# Antibody Fv variants against a putative MerR family regulator

The target is a putative MerR family transcriptional regulator from Actinomycetes.

Target sequence: MQIGDAARMTGSSVRSLRHYEAEGLITPGRCANGHRDYCRTTIDDVVVIRGLLGHGLPIRLIRRLSDKGTRPIRDAILDPTEPDLRREIEDHVGALTRSIDELTLRRDALRELLTPPGPIIEPAR

Starting Fv, numbered sequentially along each chain: VH: QVQLVQSGAEVKKPGSSVKVSCKASGGTFSLHYTHWVRQAPGQGLEWIGRIYPFYDEINYNQKFKGRATITADKSTSTAYMELSSLRSEDTAVYYCARDALLNPLLIDYWGQGTLVTVSS VL: QIQLTQSPSSLSASVGDRVTITCSASSSIARVYWYQQKPGKAPKAWIYYTDKLESGVPSRFSGSGSGTDYTLTISSLQPEDFATYYCQQFDDNVFTFGGGTKVEIK

Predicted structure:
Amino acid sequence: MQIGDAARMTGSSVRSLRHYEAEGLITPGRCANGHRDYCRTTIDDVVVIRGLLGHGLPIRLIRRLSDKGTRPIRDAILDPTEPDLRREIEDHVGALTRSIDELTLRRDALRELLTPPGPIIEPAR
Amino acid sequence: QVQLVQSGAEVKKPGSSVKVSCKASGGTFSLHYTHWVRQAPGQGLEWIGRIYPFYDEINYNQKFKGRATITADKSTSTAYMELSSLRSEDTAVYYCARDALLNPLLIDYWGQGTLVTVSS
Amino acid sequence: QIQLTQSPSSLSASVGDRVTITCSASSSIARVYWYQQKPGKAPKAWIYYTDKLESGVPSRFSGSGSGTDYTLTISSLQPEDFATYYCQQFDDNVFTFGGGTKVEIK
Repeated sequence: MQIGDAARMTGSSVRSLRHYEAEGLITPGRCANGHRDYCRTTIDDVVVIRGLLGHGLPIRLIRRLSDKGTRPIRDAILDPTEPDLRREIEDHVGALTRSIDELTLRRDALRELLTPPGPIIEPAR
Repeated sequence: QVQLVQSGAEVKKPGSSVKVSCKASGGTFSLHYTHWVRQAPGQGLEWIGRIYPFYDEINYNQKFKGRATITADKSTSTAYMELSSLRSEDTAVYYCARDALLNPLLIDYWGQGTLVTVSS
Repeated sequence: QIQLTQSPSSLSASVGDRVTITCSASSSIARVYWYQQKPGKAPKAWIYYTDKLESGVPSRFSGSGSGTDYTLTISSLQPEDFATYYCQQFDDNVFTFGGGTKVEIK
């Protein structure tokens, strides 16, 4: 099937599909006619890639998943023989947690600027 | 564990509207499609539409455009479907459902259903 | 919008029979999803990506097909398999269900 059909069948844009190819997330096969064809396995991978991006996984982790070939990415994540993949996801969660903590501190600091003066708040001595 | 809990059964007169609610728990409501699907007595499944709350992206079955309104409240993790200008053929069980964790095209989690009866 | 036609609309079969349900699309689609529904219950996801079984689905179930023609097969029907089966597809942001196939005990 052609790139326009693949976009419709995955809920993606043609631009997104070309971006996924450029990032190495998918490798559209050349079928017997030599065109950039999207095989069923590639279409299935695009659907999962959209799900992973929607949950905040970075492209580098998604690329690691696509190195498993045509196997559905859901099966790769749940594979008990792939502990490194699970750890990389856990590390990314940790990084997100640290970013949330930093943003929370910045938000709270800005909220203090918006607090009207009341009883005197003593500066640090 | 994802759970979807819908509002209770309703009896409506022709020409009125109904609004069914669907409260989600056990997942990330804003980052998943919530679907609405109905089933008339003894009939098949009919897709009404879906919403992706984070971007407020809504898609409708063309049959229901102009009568169905799908909304979401991210703060309460609740989706709504309102169907206006009700007719007797709108009598059905209305389901909300959510996509699968890693597959936005698979409808994986289903609410218990809400019976809407339209009669004079 | 793509329409899905399921055949047969109902069938009666005996325990142990091989059952085949078809789902035909009005134009070519990438894949189908199958759902099992028992009376008074919500549907359950059963087969995804045309031929992959959901967790807990017995291996006697299989799916196949491409283009416009897809099938669900039960190799040896069991009492718990009596239900209605629906196919579903997605194209251009629209979901479509087939009309369903009711499988009944003979």

All structures and binding outcomes here are computed predictions, untested by experiment.

## Light-chain D92Y

Introduce light-chain D92Y and what you get is a decline in predicted binding. In the starting design, which is the first template, D92 lies against target R8, and their backbones share a hydrogen bond. The variant cannot be placed reliably. Tyrosine keeps the same backbone atoms, so its bulk or the lost negative charge may be responsible.

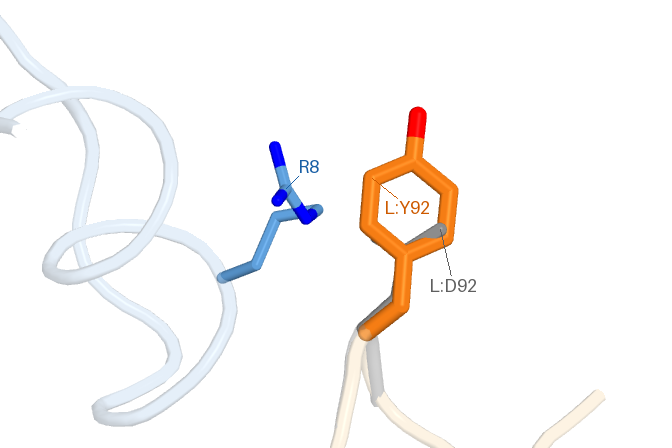
Light-chain D92Y overlaid on the template pose near target R8, with the old side chain gray, the new one orange and target residues blue. Throughout, dashed lines are the polar contacts of just the one model drawn; only those that persist from model to model count as bonds in the text.

## Light-chain F90I and D91W

Incorporating light-chain F90I and D91W is expected to reduce affinity. In the template, F90 rests on target M9 and G11, while D91 only grazes target R8 and M9. The variant has no dependable pose, and this pairing alone cannot show which swap does the damage.

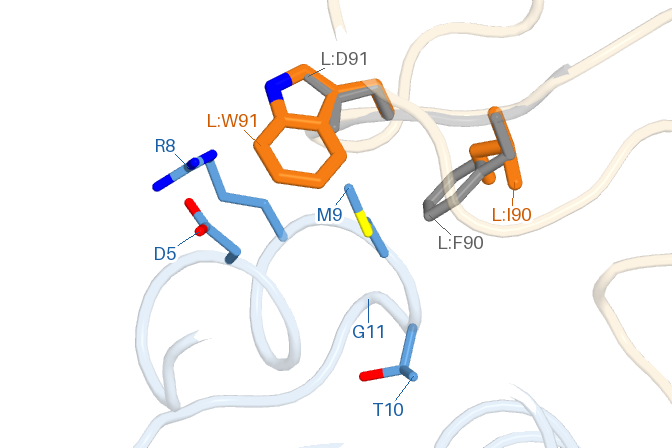
Light-chain F90I and D91W overlaid on the template pose, with target D5, R8, M9, T10 and G11.

## Light-chain Y49K and N93E

Against the target, the light-chain Y49K and N93E form is predicted to perform worse than the template. Y49 originally packs against target D44, and N93 just brushes target G11. Lysine could in principle pair with that aspartate, but no credible binding mode emerges, and the two swaps' effects cannot be separated.

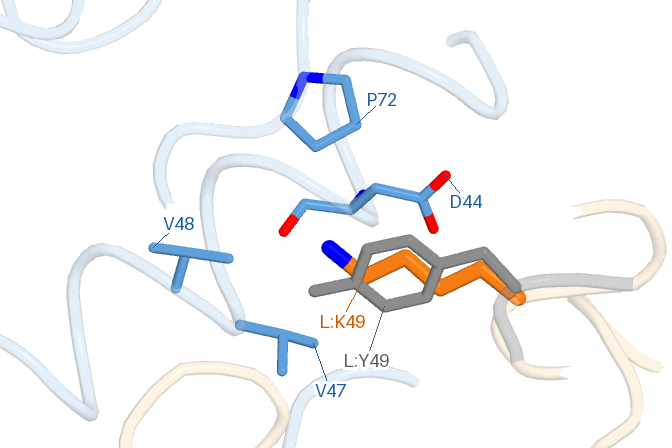
Light-chain Y49K overlaid on the template pose, with target D44, V47, V48 and P72.

## Heavy-chain L105W

With heavy-chain L105W in place, the modelled binder appears to underperform the template. L105, in CDR-H3, makes a hydrophobic contact with V47 on a target helix. The tryptophan variant finds no convincing placement, perhaps because its ring system is too large for the space leucine fills.

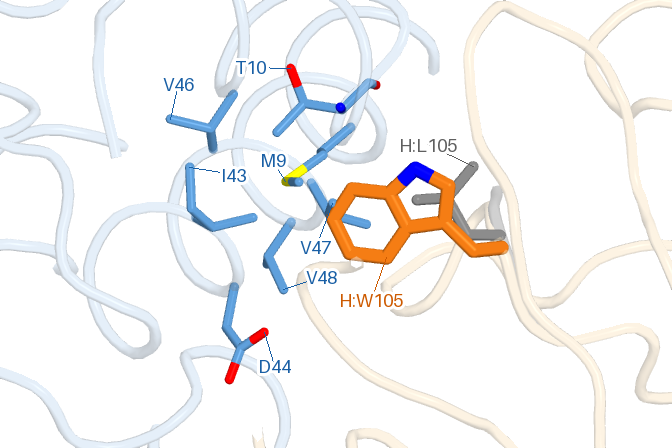
Heavy-chain L105W overlaid on the template pose, with target residues including I43, D44 and V47.

## Heavy-chain L31D

For predicted binding to the target, heavy-chain L31D is harmful. L31, in CDR-H1, only skims target G54 and H55, and the variant's position on the target is uncertain. Such a slight original contact does little to explain the loss.

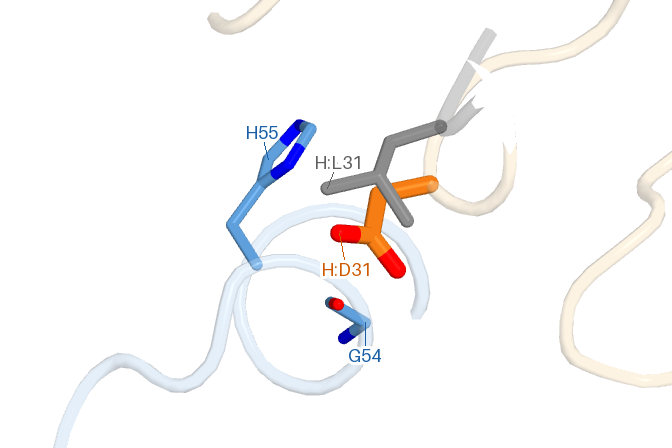
Heavy-chain L31D beside target G54 and H55.

## Heavy-chain P104D

Swapped into the template, heavy-chain P104D leaves computed binding about the same. P104, in CDR-H3, sits against target V47. The variant adopts a different pose, where D104 forms a salt bridge with target R71, contacts R71 and P72, and hydrogen-bonds to the I73 backbone. One arrangement seems to replace another of similar worth, and the starting design remains the template.

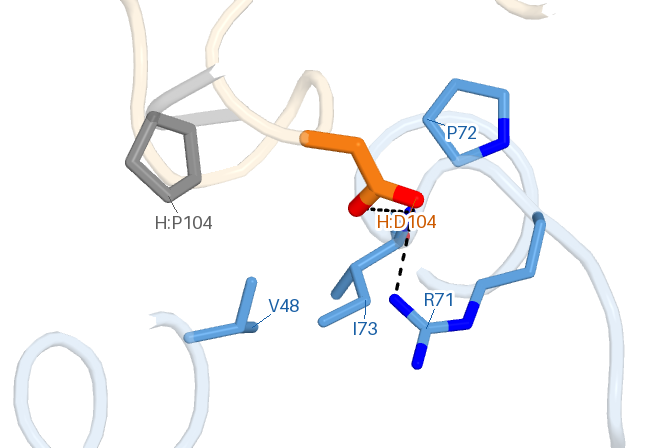
Heavy-chain P104D with the template overlaid on the variant's pose, near target V48, R71, P72 and I73.

## Light-chain Y49W

Introduce light-chain Y49W and what you get is an improvement in predicted binding. Tyrosine at this CDR-L2 position packs only against target D44, whereas tryptophan also reaches V48 and R74. Light-chain R31 meanwhile gains contact with target R40 and loses its hydrogen bond to the target M9 backbone. The broader ring probably helps by covering more surface. This variant becomes the template.

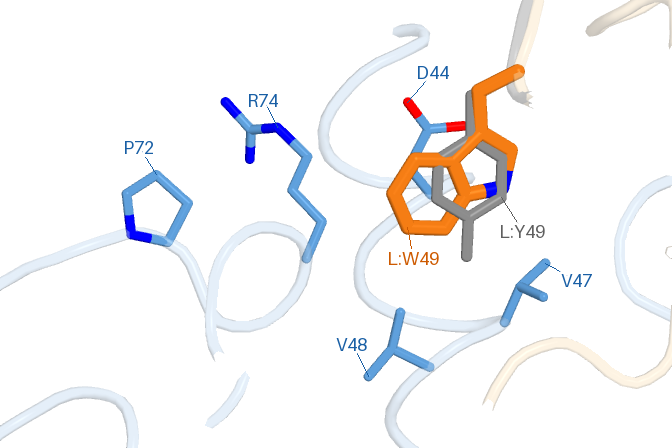
Light-chain Y49W among target D44, V47, V48, P72 and R74.

## Heavy-chain L31R

Incorporating heavy-chain L31R is not expected to alter affinity appreciably. Leucine and arginine both make only glancing contact with target G54. This peripheral site apparently accepts a long, positive side chain more readily than the short, negative aspartate. The swap is not kept.

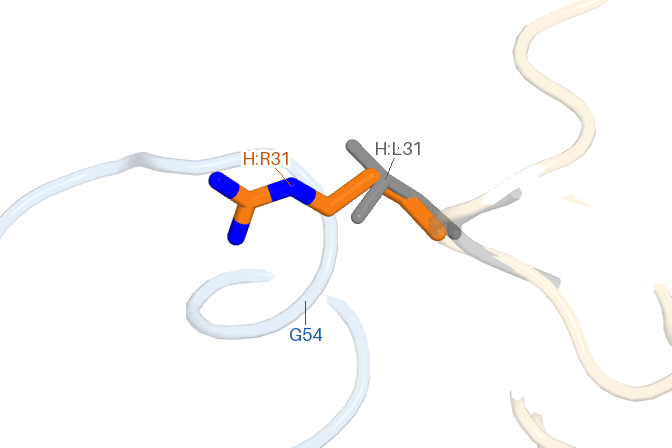
Heavy-chain L31R beside target G54.

## Light-chain D91W

Against the target, the light-chain D91W form is predicted to perform on a par with the template. In this template, D91 contacts target R8 and forms a salt bridge with it. Tryptophan gives up the bridge for packing against target D5, R8 and M9, seemingly an even trade, and is not kept. This points to F90I as the likelier problem in the earlier pair, although the template has since changed.

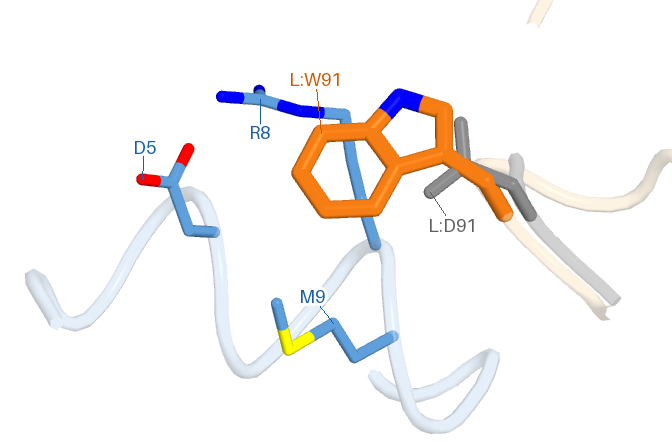
Light-chain D91W with target D5, R8 and M9.

## Light-chain A30Q

With light-chain A30Q in place, the modelled binder appears to fall far short of the template. The small methyl group of A30, in CDR-L1, sits against target M9. Glutamine yields no trustworthy pose, suggesting that a longer, polar side chain fits poorly here.

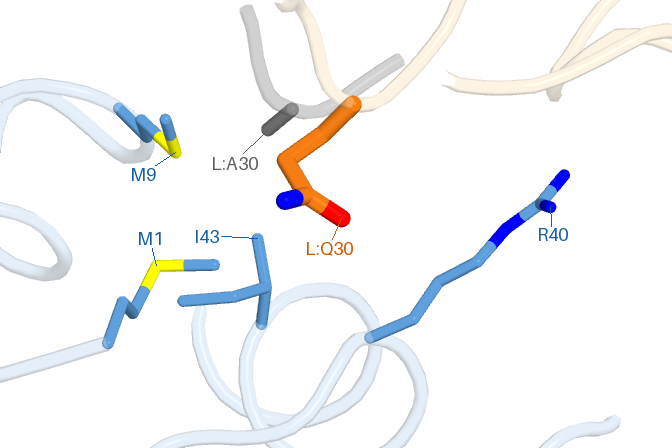
Light-chain A30Q with target M1, M9, R40 and I43.

## Light-chain F90Y

For predicted binding to the target, light-chain F90Y is very harmful. F90, in CDR-L3, lies across target M9, T10 and G11, where a helix runs into a loop. Tyrosine adds only a hydroxyl, yet the variant cannot be positioned with confidence. That group may lack room or a hydrogen-bond partner.

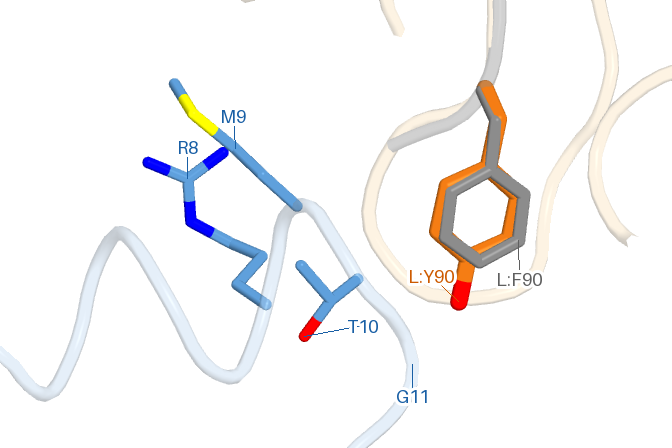
Light-chain F90Y overlaid on the template pose, with target R8, M9, T10 and G11.

## Light-chain D91F

Swapped into the template, light-chain D91F boosts computed binding. Phenylalanine loses aspartate's salt bridge to target R8 but packs against both R8 and M9. Since tryptophan brings no gain here, the smaller ring may fit these side chains better. The gain comes even though light-chain R31 and K52 now sit near the similarly positive target R74. The swap joins Y49W in the template.

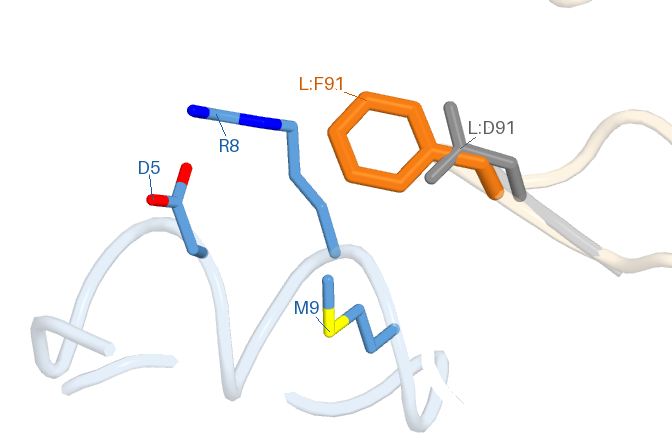
Light-chain D91F with target D5, R8 and M9.

## Heavy-chain N103F

Introduce heavy-chain N103F and what you get is a decline in predicted binding. N103 hardly reaches target V47, while phenylalanine settles against target V48. However, light-chain R31 loses its packing with target R40, as does light-chain F90 with target T10. These losses may outweigh both the new contact and the separation of light-chain R31 from target R74.

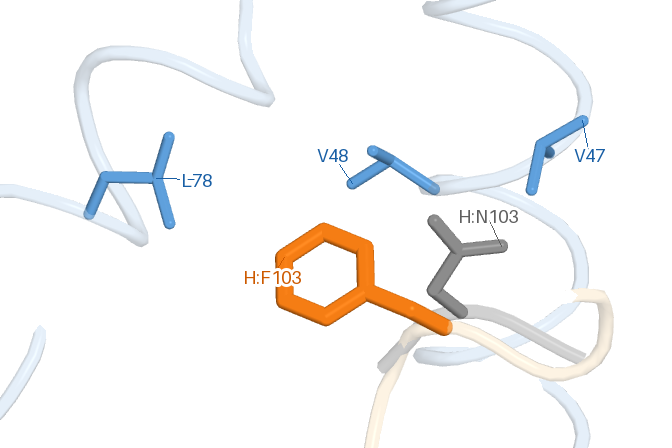
Heavy-chain N103F with target V47, V48 and L78.

## Heavy-chain P104D and light-chain R31H

Incorporating heavy-chain P104D and light-chain R31H is expected to boost affinity. Heavy-chain position 104 exchanges packing against target V47 for a salt bridge with target R50, and heavy-chain L102 gains contact with target G51.

In the template, light-chain R31 forms a salt bridge with target D44 but holds its positive charge near target R40 and R74. Histidine, usually neutral, packs against R40 and D44 and hydrogen-bonds to D44, plausibly easing that repulsion. P104D alone makes little difference on the starting design and R31H is not tried alone, so the credit goes to the pair. Both enter the template.

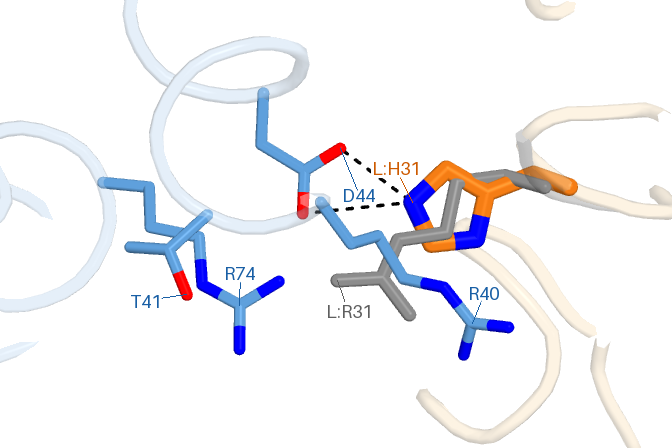
Light-chain R31H with target R40, T41, D44 and R74.

## Light-chain F91D

Against the target, the light-chain F91D form is predicted to perform far worse than the template. Restoring the original aspartate removes the ring that covers target R8 and M9, and no reliable pose remains. Earlier templates tolerate aspartate, so the present interface may depend more on this packing.

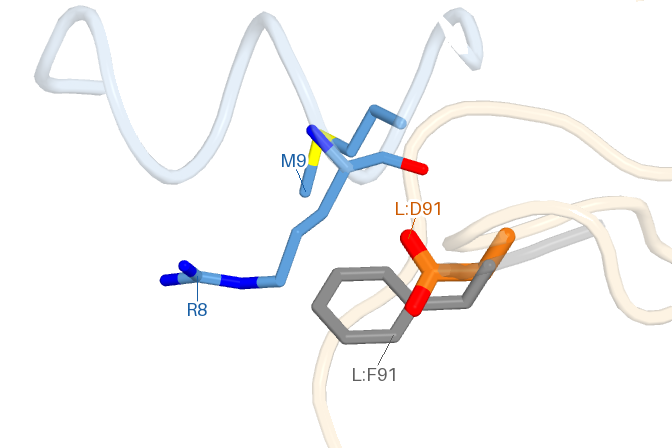
Light-chain F91D overlaid on the template pose, with target R8 and M9.

## Heavy-chain L101H

With heavy-chain L101H in place, the modelled binder appears to match the template. Leucine's packing against target H55 gives way to a hydrogen bond from the H101 backbone to that residue. Elsewhere, hydrogen bonds disappear between heavy-chain H32 and target H55, and between the light-chain A30 backbone and target R40. The changes seem to balance, and the swap is not kept.

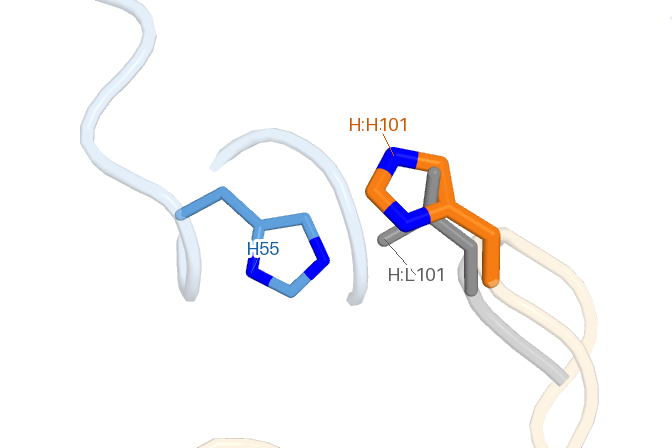
Heavy-chain L101H beside target H55.

## Heavy-chain P104D with light-chain R31H, Y49W and D91F

The best design carries these four swaps. It is predicted to bind far better than the starting design, with moderate confidence in its modelled interface.

Final Fv: VH: QVQLVQSGAEVKKPGSSVKVSCKASGGTFSLHYTHWVRQAPGQGLEWIGRIYPFYDEINYNQKFKGRATITADKSTSTAYMELSSLRSEDTAVYYCARDALLNDLLIDYWGQGTLVTVSS VL: QIQLTQSPSSLSASVGDRVTITCSASSSIAHVYWYQQKPGKAPKAWIYWTDKLESGVPSRFSGSGSGTDYTLTISSLQPEDFATYYCQQFFDNVFTFGGGTKVEIK

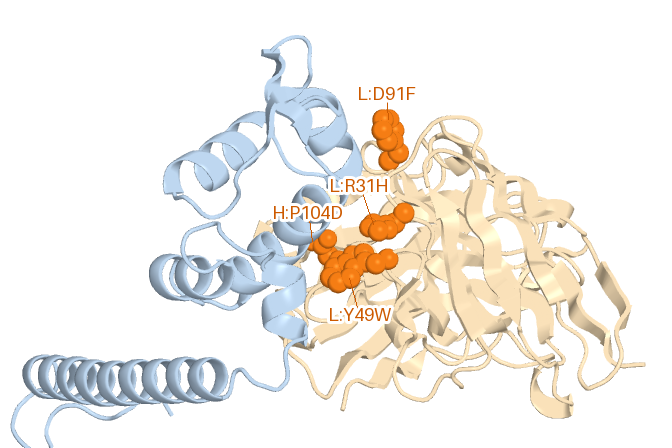
The final complex, with the target pale blue, the binder pale orange and side chains that differ from the start as orange spheres.

Around target R8 to G11, the predictions favor close-fitting nonpolar groups: phenylalanine at light-chain 90 and 91 and alanine at light-chain 30, with light-chain D92 retained beside target R8. Near target D44, they favor a broad tryptophan at light-chain 49. They also favor histidine at light-chain 31, near target R40 and D44, combined with aspartate at heavy-chain 104 facing target R50.

Heavy-chain L102 and L105 supply hydrophobic contacts, the first with target G51, L52 and I77 and the second with target V47. Heavy-chain H32 and L101 hold target H55, with histidine tolerated at 101.

The predictions disfavor tyrosine at light-chain 90 or 92, glutamine at light-chain 30, a return to aspartate at light-chain 91, aspartate at heavy-chain 31, and large aromatic rings at heavy-chain 103 or 105.